The starting design is a 64-residue minibinder that lays a helix across its target, a cyclophilin TM1367-like domain-containing protein from Nitrospirota, while two strands and a loop make contacts alongside. All poses and effects on binding described here are computed, not measured.

Target sequence: MTAPAKRIRIIIGGVRLEAELRKTKTADEVYAALPVTAAISTWGEEFYFPISGVRDYRETATTQVKVGDIAFWGAGKVLAIFFGRTPMSVGIDPVPADRVNIIGTIIGDATKLRQVMDVATIQLEPV

Starting binder: QITVTLRLIERVRRGRRTYLYYELEGSNGRTRVVEFQEPTSEINRRLNRIGLRKLVKQFRRELQ

In silico complex, binder last:
């Protein structure tokens, strides 16, 4: 039996979602940096925002992500949340601009984030 | 060998954000339009640069 994965809460306007973090060093550093309040940028149906104090241990370095994934882009020191198609998408799945390190996944329906694309600020906090 | 050119064709404000529309045009006449958030930070500019370079590469590959 392993310890339960850490969970975080994502708050953007009126939308509140939870995510389960992977058991990785990079994900642990993300968790330790919480709470975070940051200005959101968009890239198609992807939010990204800065986070400081996180080292990318590169447990994954992939362009294969799915709706609901949360990833760290070490080169830019940002977290990304994927909730639909990006400009590089061919089908319905998100495609990131660069290789990313997946650190967790939203529990439930991440496409609810479409409702809050005009909101300026994200909050991340430990559950 | 097909070349691809990139051109900013439109700037549109939607809500609190402004979006930039880029046209990728192949030497064979095929086009694709992509949308980016107008950069307001160095991180935005960097991601846009990376994304546009990769989209040009992807589009060229698709045309060949």
């Amino acid at each position: 039996m392993t310890a339960p994965a850490k969970r975080i809460r994502i708050i953007i306007g009126g939308v509140r979602l939870e995510a389960e973090l992977r058991k990785t060093k990079t994900a642990d550093e993300v968790y330790a940096a919480l709470p975070v309040t940051a200005a959101i940028s968009t890239w198609g149906e992807e939010f990204y925002f800065p986070i400081s104090g996180v080292r990318d241990y590169r447990e994954t370095a992939t362009t294969q992500v799915k709706v609901g994934d949360i990833a760290f882009w070490g080169a830019g020191k940002v977290l990304a949340i994927f909730f639909g198609r990006t400009p590089m998408s061919v089908g319905i799945d998100p495609v990131p601009a660069d290789r990313v390190n997946i650190i967790g996944t939203i529990i439930g329906d991440a496409t609810k984030l479409r409702q809050v694309m005009d909101v300026a600020t994200i909050q991340l906090e430990p559950v | 060998q097909i070349t691809v050119t990139l051109r900013l064709i439109e700037r549109v404000r939607r809500g609190r954000r402004t979006y930039l529309y880029y046209e990728l045009e192949g030497s064979n006449g095929r086009t694709r339009v992509v949308e980016f958030q107008e950069p307001t930070s160095e991180i935005n500019r960097r991601l846009n640069r990376i994304g546009l370079r990769k989209l040009v590469k992807q589009f060229r590959r698709e045309l060949q």

Along the binder's helix, I43, R46, L47 and I50 cover a largely nonpolar patch around target Y48, W73 and V78, and N44 hydrogen-bonds to target S41 and Y48. Farther along, binder K54, L55 and Q58 gather around target M88. From the strands, binder F36 rests on target W43, Q37 bonds to target T42, and R17 reaches the backbone of target I40, M117 and V119. Each new design is made from the best design so far and compared with it.

The first design, R17Q+L47I, ranks lower than the start. Glutamine is shorter than arginine and uncharged, and binder Q17 gives up the backbone hydrogen bonds, only grazing target T42, M117 and D118. Binder I47 keeps target Y48 and W73 and adds W43, so position 17 looks the likelier source of the loss.

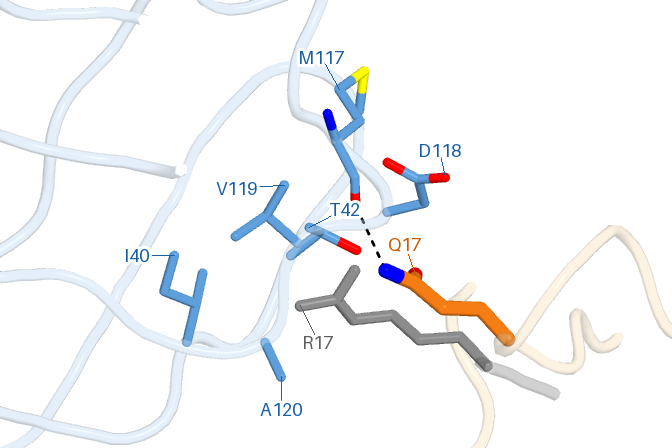
R17Q beside target I40, T42 and M117 to A120, with the old side chain gray, the new one orange and target residues blue. Here and below, any dashes link polar atoms that lie close in one sampled model; only those that persist from model to model count as bonds in the text.

G15Y+R17V+N44M is also a poorer predicted binder. Position 15 makes no lasting contact with either side chain, and valine at 17 loses everything the arginine held. Binder M44 bonds to target Y48 through its backbone but no longer bonds to target S41. Two polar side chains that suited their partners have become nonpolar, which probably outweighs the few bonds gained elsewhere.

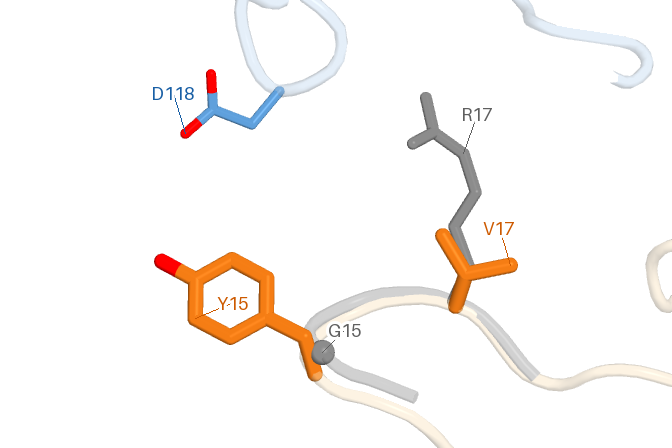
R17V and G15Y near target D118, with the old binder laid onto the new pose.

With R17H+Q37T, the design ranks lower. Histidine preserves part of the arginine's role, bonding to target T42 and the backbone of M117. Binder T37, however, seems too short to keep the glutamine's bonds to target T42, and merely brushes target T42 to G44.

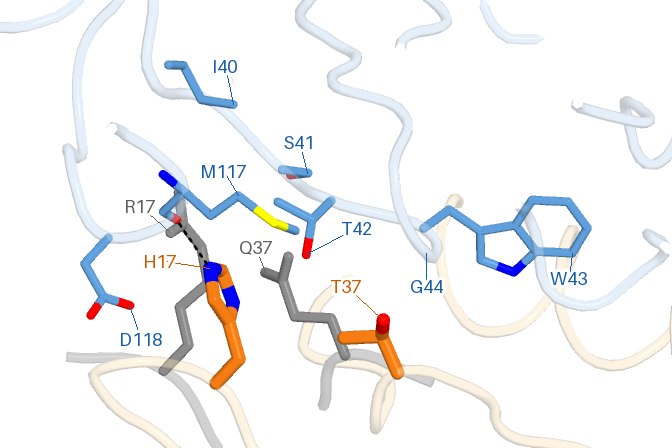
R17H and Q37T among target I40 to G44, M117 and D118.

R14E+V34I is predicted to be harmful. Both binder positions lie at the fringe of the interface: R14 loses a faint contact with target D118, V34 loses one with target P87, and neighboring binder R16 leaves target A120. Putting a negative charge near an aspartate may contribute, but such light contacts explain little.

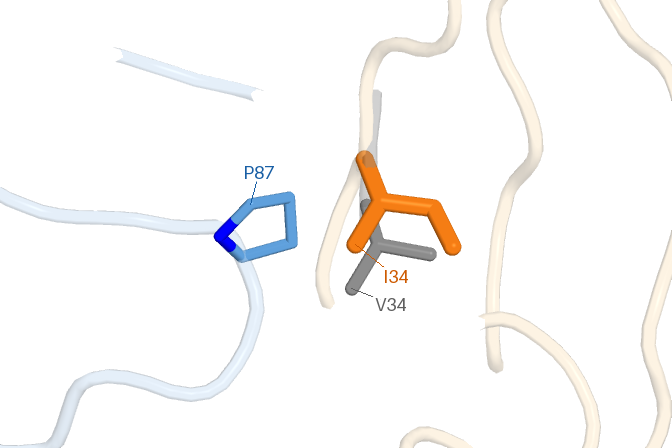
V34I near target P87.

R46F+L55F ranks far lower, and the binder cannot be placed on the target with confidence. Binder R46 lay against target W73 and bonded to the backbone of A75, while L55 sat on target P87 and M88. Rigid rings may not fit in one or both places, though there is no reliable pose to confirm this.

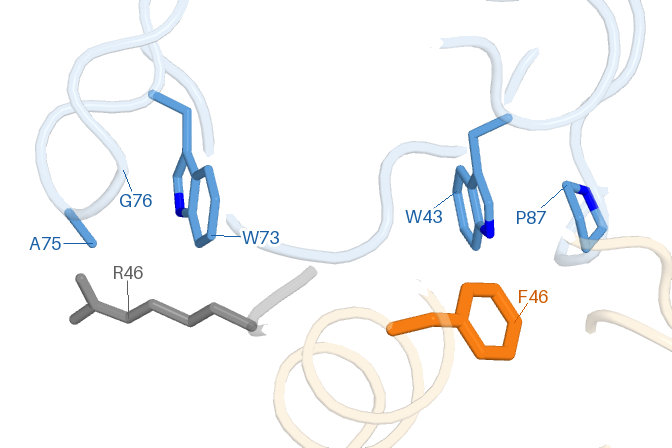
R46F near target W73, A75 and G76, with the variant laid onto the earlier design's pose.

S41D+R46Q is predicted to be helpful. The binder's loop serine had no lasting partner, whereas the aspartate hydrogen-bonds to target S41 and Y48, whose hydroxyl groups suit a carboxylate. Binder Q46 stays against target W73 without the bond to A75. Elsewhere, binder R17 trades its bonds to target I40 and V119 for a salt bridge with D118. The new loop bonds are a plausible source of the gain, and both replacements carry forward in the best design so far.

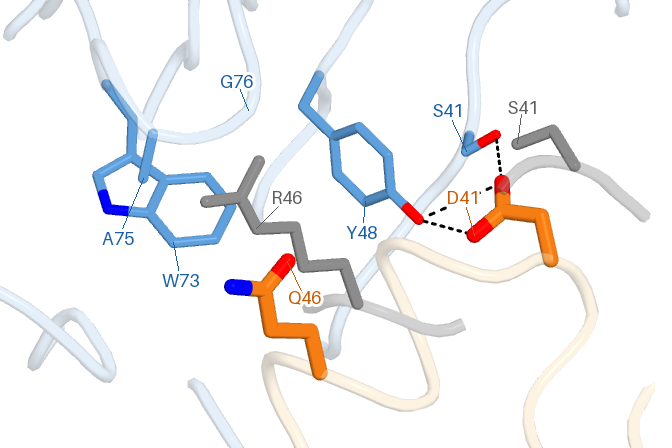
R46Q and S41D with target S41, Y48, W73, A75 and G76.

Adding N44Q+Q58R gives a better predicted binder. One carbon longer than asparagine, binder Q44 keeps the bond to the backbone of target T42 and the bond from its own backbone to target Y48, and it now leans on that tyrosine in place of a second hydrogen bond. Binder Q58 had drifted out of steady contact, and the longer arginine reaches the backbone of target M88. Either change could account for the gain, and both are kept.

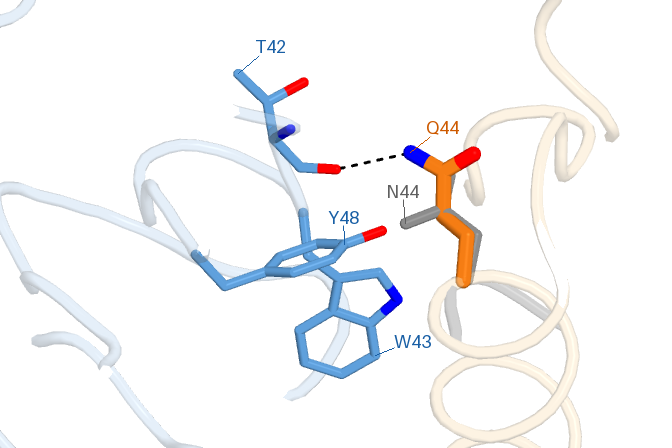
N44Q beside target T42, W43 and Y48.

E10D+Q46A+L52K ranks much lower. Binder positions 10 and 52 have no steady target contact before or after, and A46 still meets target W73, now with D98. Yet the pose shifts, and binder D41 loses its bonds to target S41 and Y48. Replacements away from the interface may alter how the binder holds its shape, but the contacts do not reveal which one moves it.

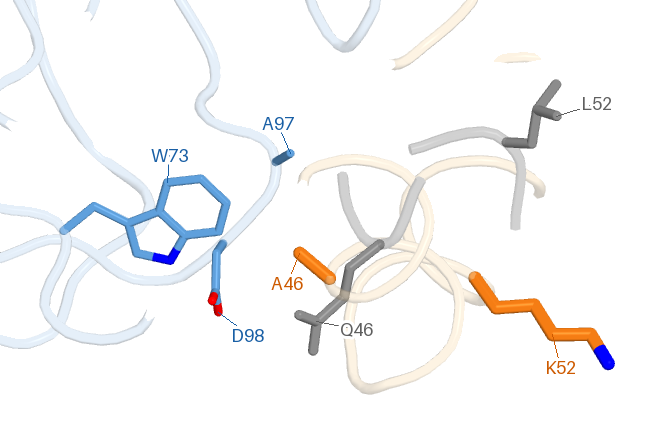
Q46A and L52K with target W73, A97 and D98, the old binder laid onto the new pose.

Q44V+N48F is predicted to be very harmful. Valine at binder position 44 touches target S41 and Y48 but makes neither of the glutamine's hydrogen bonds. Binder N48, which in the best design so far bonds to target W43, becomes a phenylalanine with no stable partner. Binder R17 also loses its salt bridge. This part of the target appears to reward hydrogen bonding more than added nonpolar surface.

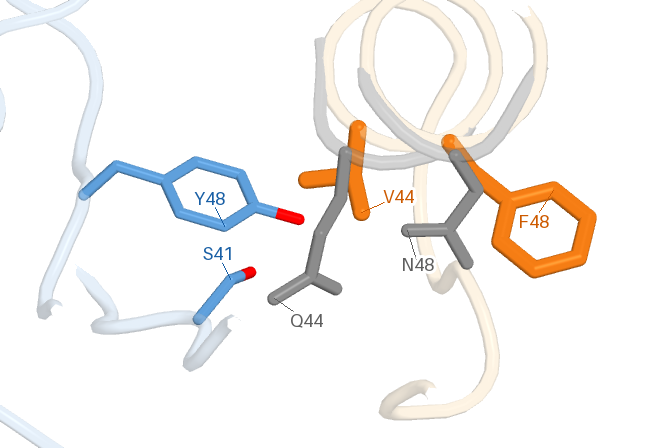
Q44V and N48F with target S41 and Y48, the old binder laid onto the new pose.

Q44R+I50L is predicted to be harmless, ranking about level with the best design so far, which stays in place. Arginine gives up the contacts with target Y48 but, unlike valine, can still bond to the backbone of target T42. Binder L50 remains on target W73 and exchanges A97 for D98. Each replacement retains a key part of the old chemistry, which may be why the pair is tolerated.

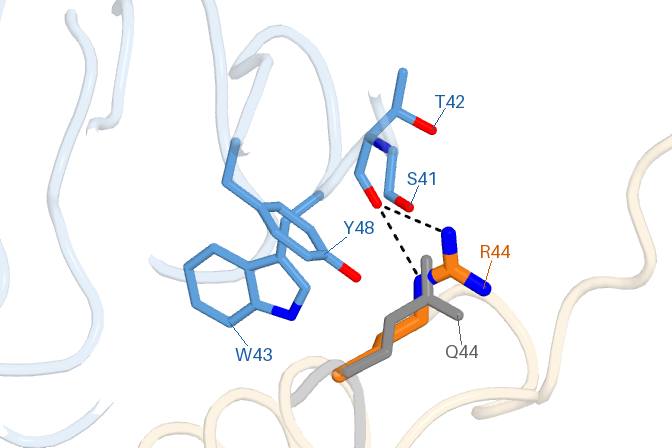
Q44R beside target S41, T42, W43 and Y48.

Q37R+L47Q makes a far poorer predicted binder. Binder R37 keeps a bond to target T42 but loses the one to the backbone of G44. Binder Q47 occupies the leucine's place among target W43, Y48 and W73, and even adds hydrogen bonds to target E46 and Y48. More contacts need not mean a better design: an amide enclosed by aromatic rings must shed its water, and the new bonds may not repay that cost.

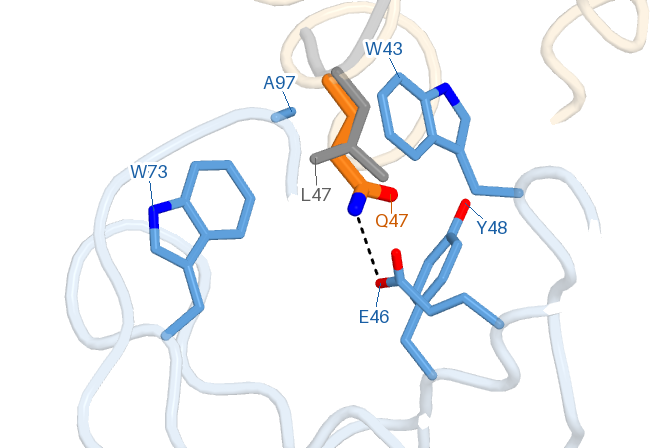
L47Q among target W43, E46, Y48, W73 and A97.

Q46Y+R58G ranks far lower and yields no trustworthy pose. Glycine removes the side chain that reached the backbone of target M88, and it tends to weaken a helix. Tyrosine puts a ring where binder Q46 lay against target W73. Both designs with an aromatic residue at 46 lose their pose, suggesting a poor fit there, although each carries a second replacement.

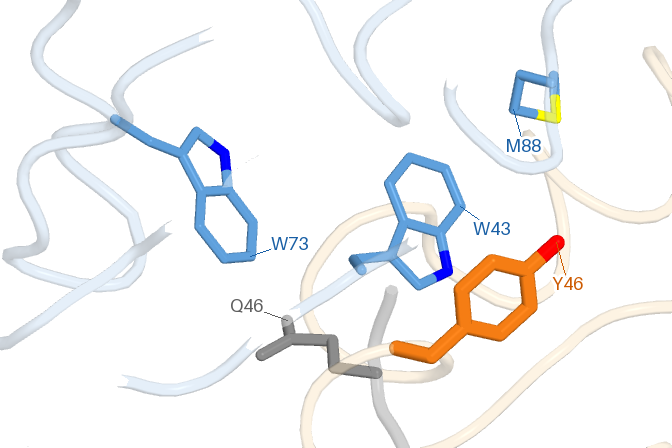
Q46Y with target W43, W73 and M88.

F36M+N48M is predicted to be strongly harmful. Binder F36 spanned target W43 and P87, while the flexible methionine holds only P87. Binder M48 loses the asparagine's hydrogen bond to that same tryptophan. Target W43 is thus deprived of two partners at once, and the salt bridge from binder R17 goes as well.

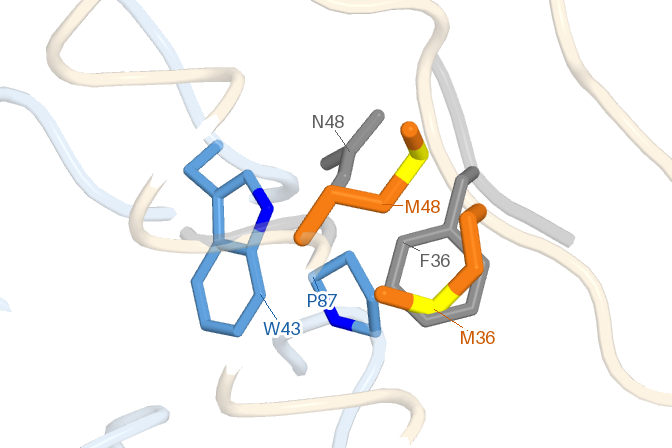
F36M and N48M with target W43 and P87.

F36L+R58K also ranks much lower. Both replacements are conservative: binder L36 still touches target W43 and P87, and K58 still bonds to the backbone of target M88. Elsewhere, binder R17 swaps its salt bridge for backbone bonds, and binder D41 lets go of target S41. A flat ring at 36 may seat the binder better than leucine does, but the local contacts do not explain so large a drop.

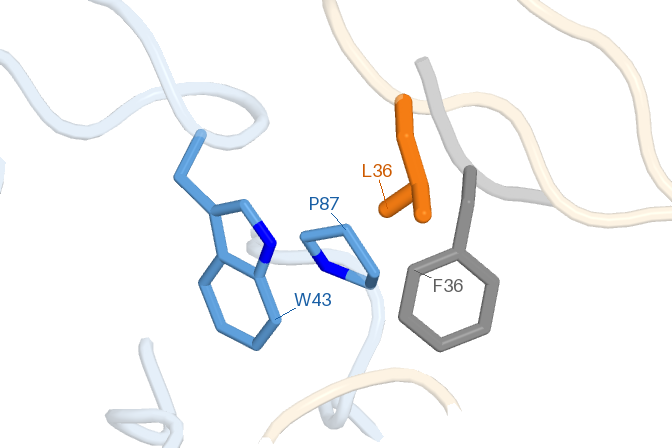
F36L against target W43 and P87.

R17N+N48L is a much poorer predicted binder. The short asparagine at 17 holds none of the arginine's partners, target T42, M117 and D118, and leucine at 48 cannot hydrogen-bond to target W43. The damage seems to spread, since binder D41 and Q44 lose bonds too. Like phenylalanine and methionine before it, this nonpolar residue at 48 finds no steady contact.

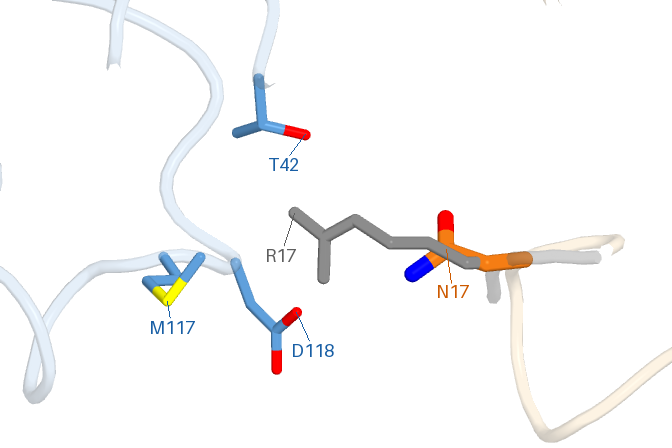
R17N near target T42, M117 and D118.

With E35M+D41G+L55I, the design ranks far lower. Binder position 35 only skims target P87 either way, and I55 rests on target M88 as the leucine did. The clearest change is at binder position 41, where glycine loses the bonds to target S41 and Y48. This fits the idea that the aspartate anchors the loop, though the other replacements could contribute.

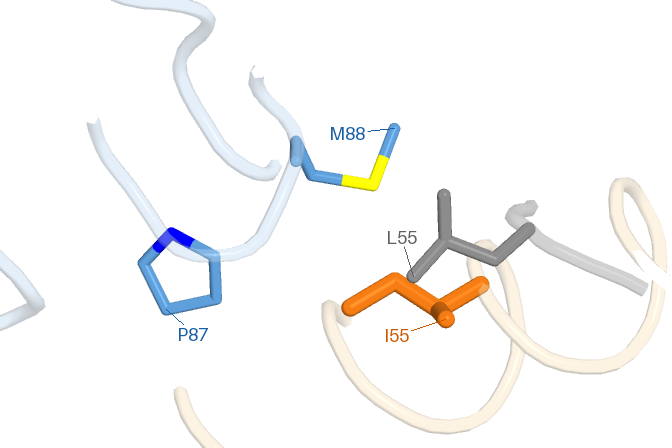
L55I beside target P87 and M88.

R16K+I43V+G51A ranks higher. Binder K16 turns a glancing contact into a hydrogen bond with the backbone of target D118. The smaller V43 nestles against target Y48, W73 and V78, where isoleucine met Y48 and G76. Alanine at 51 adds a methyl group against target W43 and M88, and generally stabilizes a helix better than glycine. Binder F36 slips off target W43, but the overall fit appears closer, and all three replacements enter the best design so far.

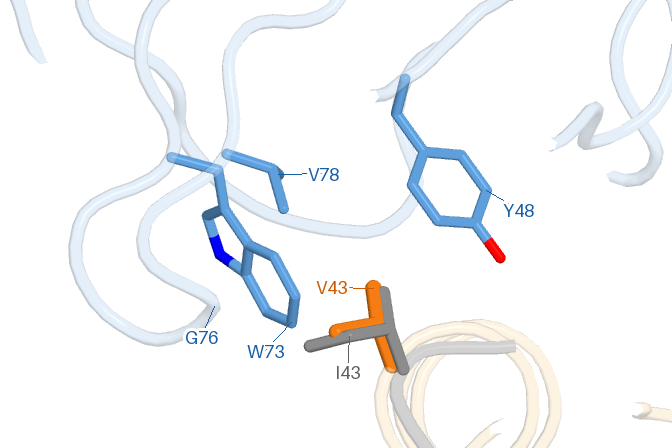
I43V among target Y48, W73, G76 and V78.

V43I+R58E is predicted to be harmful. The restored isoleucine at binder position 43 touches only target Y48, losing W73 and V78. Binder E58 cannot donate a hydrogen bond from its side chain as arginine does, and only grazes target M88. Both losses fit the outcome, so this reversal alone does not show that valine drove the preceding gain.

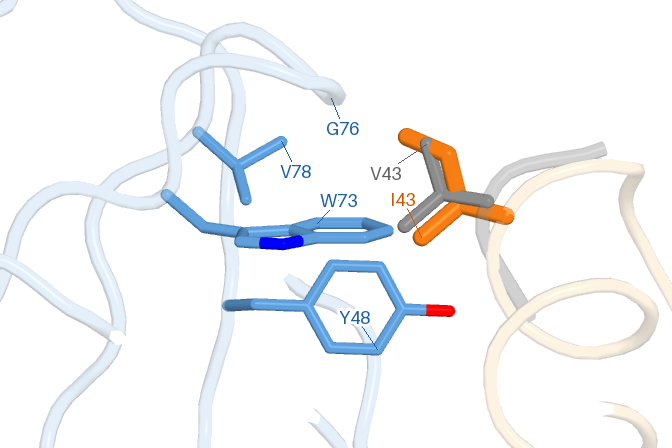
V43I among target Y48, W73, G76 and V78.

The best design overall therefore carries R16K+S41D+I43V+N44Q+R46Q+G51A+Q58R. It ranks far higher than the start, and its interface is predicted with confidence.

Final binder: QITVTLRLIERVRRGKRTYLYYELEGSNGRTRVVEFQEPTDEVQRQLNRIALRKLVKRFRRELQ

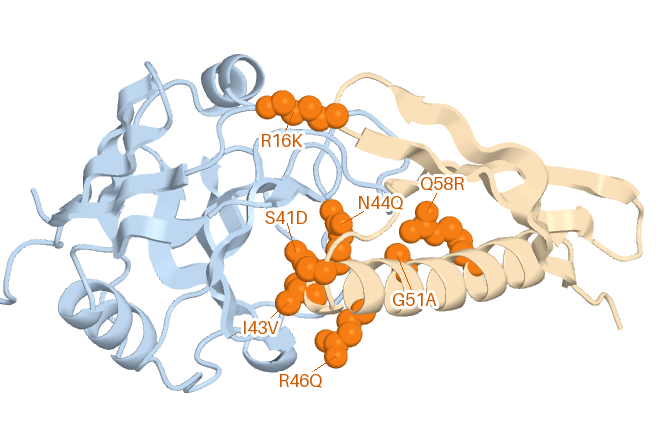
The final complex, with the target pale blue, the binder pale orange and the side chains that differ from the start shown as orange spheres.

Because the replacements always come in groups, the preferences at single positions are inferences. On the binder's helix, the predictions favor compact nonpolar side chains against target W43, Y48, W73 and M88: valine at 43, leucine at 47, isoleucine or leucine at 50, alanine at 51 and leucine at 55. Phenylalanine is favored at binder position 36, beside target P87.

Around that core, they favor polar side chains that reach specific partners. Binder R17 ties together target T42, M117 and D118, with K16 bonding to the D118 backbone. Binder Q37 and a long hydrogen-bond donor at 44, glutamine or perhaps arginine, hold target T42. Binder D41 pairs with target S41 and Y48, N48 with target W43, and K54 and R58 with the backbone of target A97 and M88, respectively.

The predictions argue against shortening binder R17, removing the carboxylate at 41, putting nonpolar residues at 44 or 48, burying a polar one at 47, placing an aromatic ring at 46, or losing the hydrogen-bond donor at 58.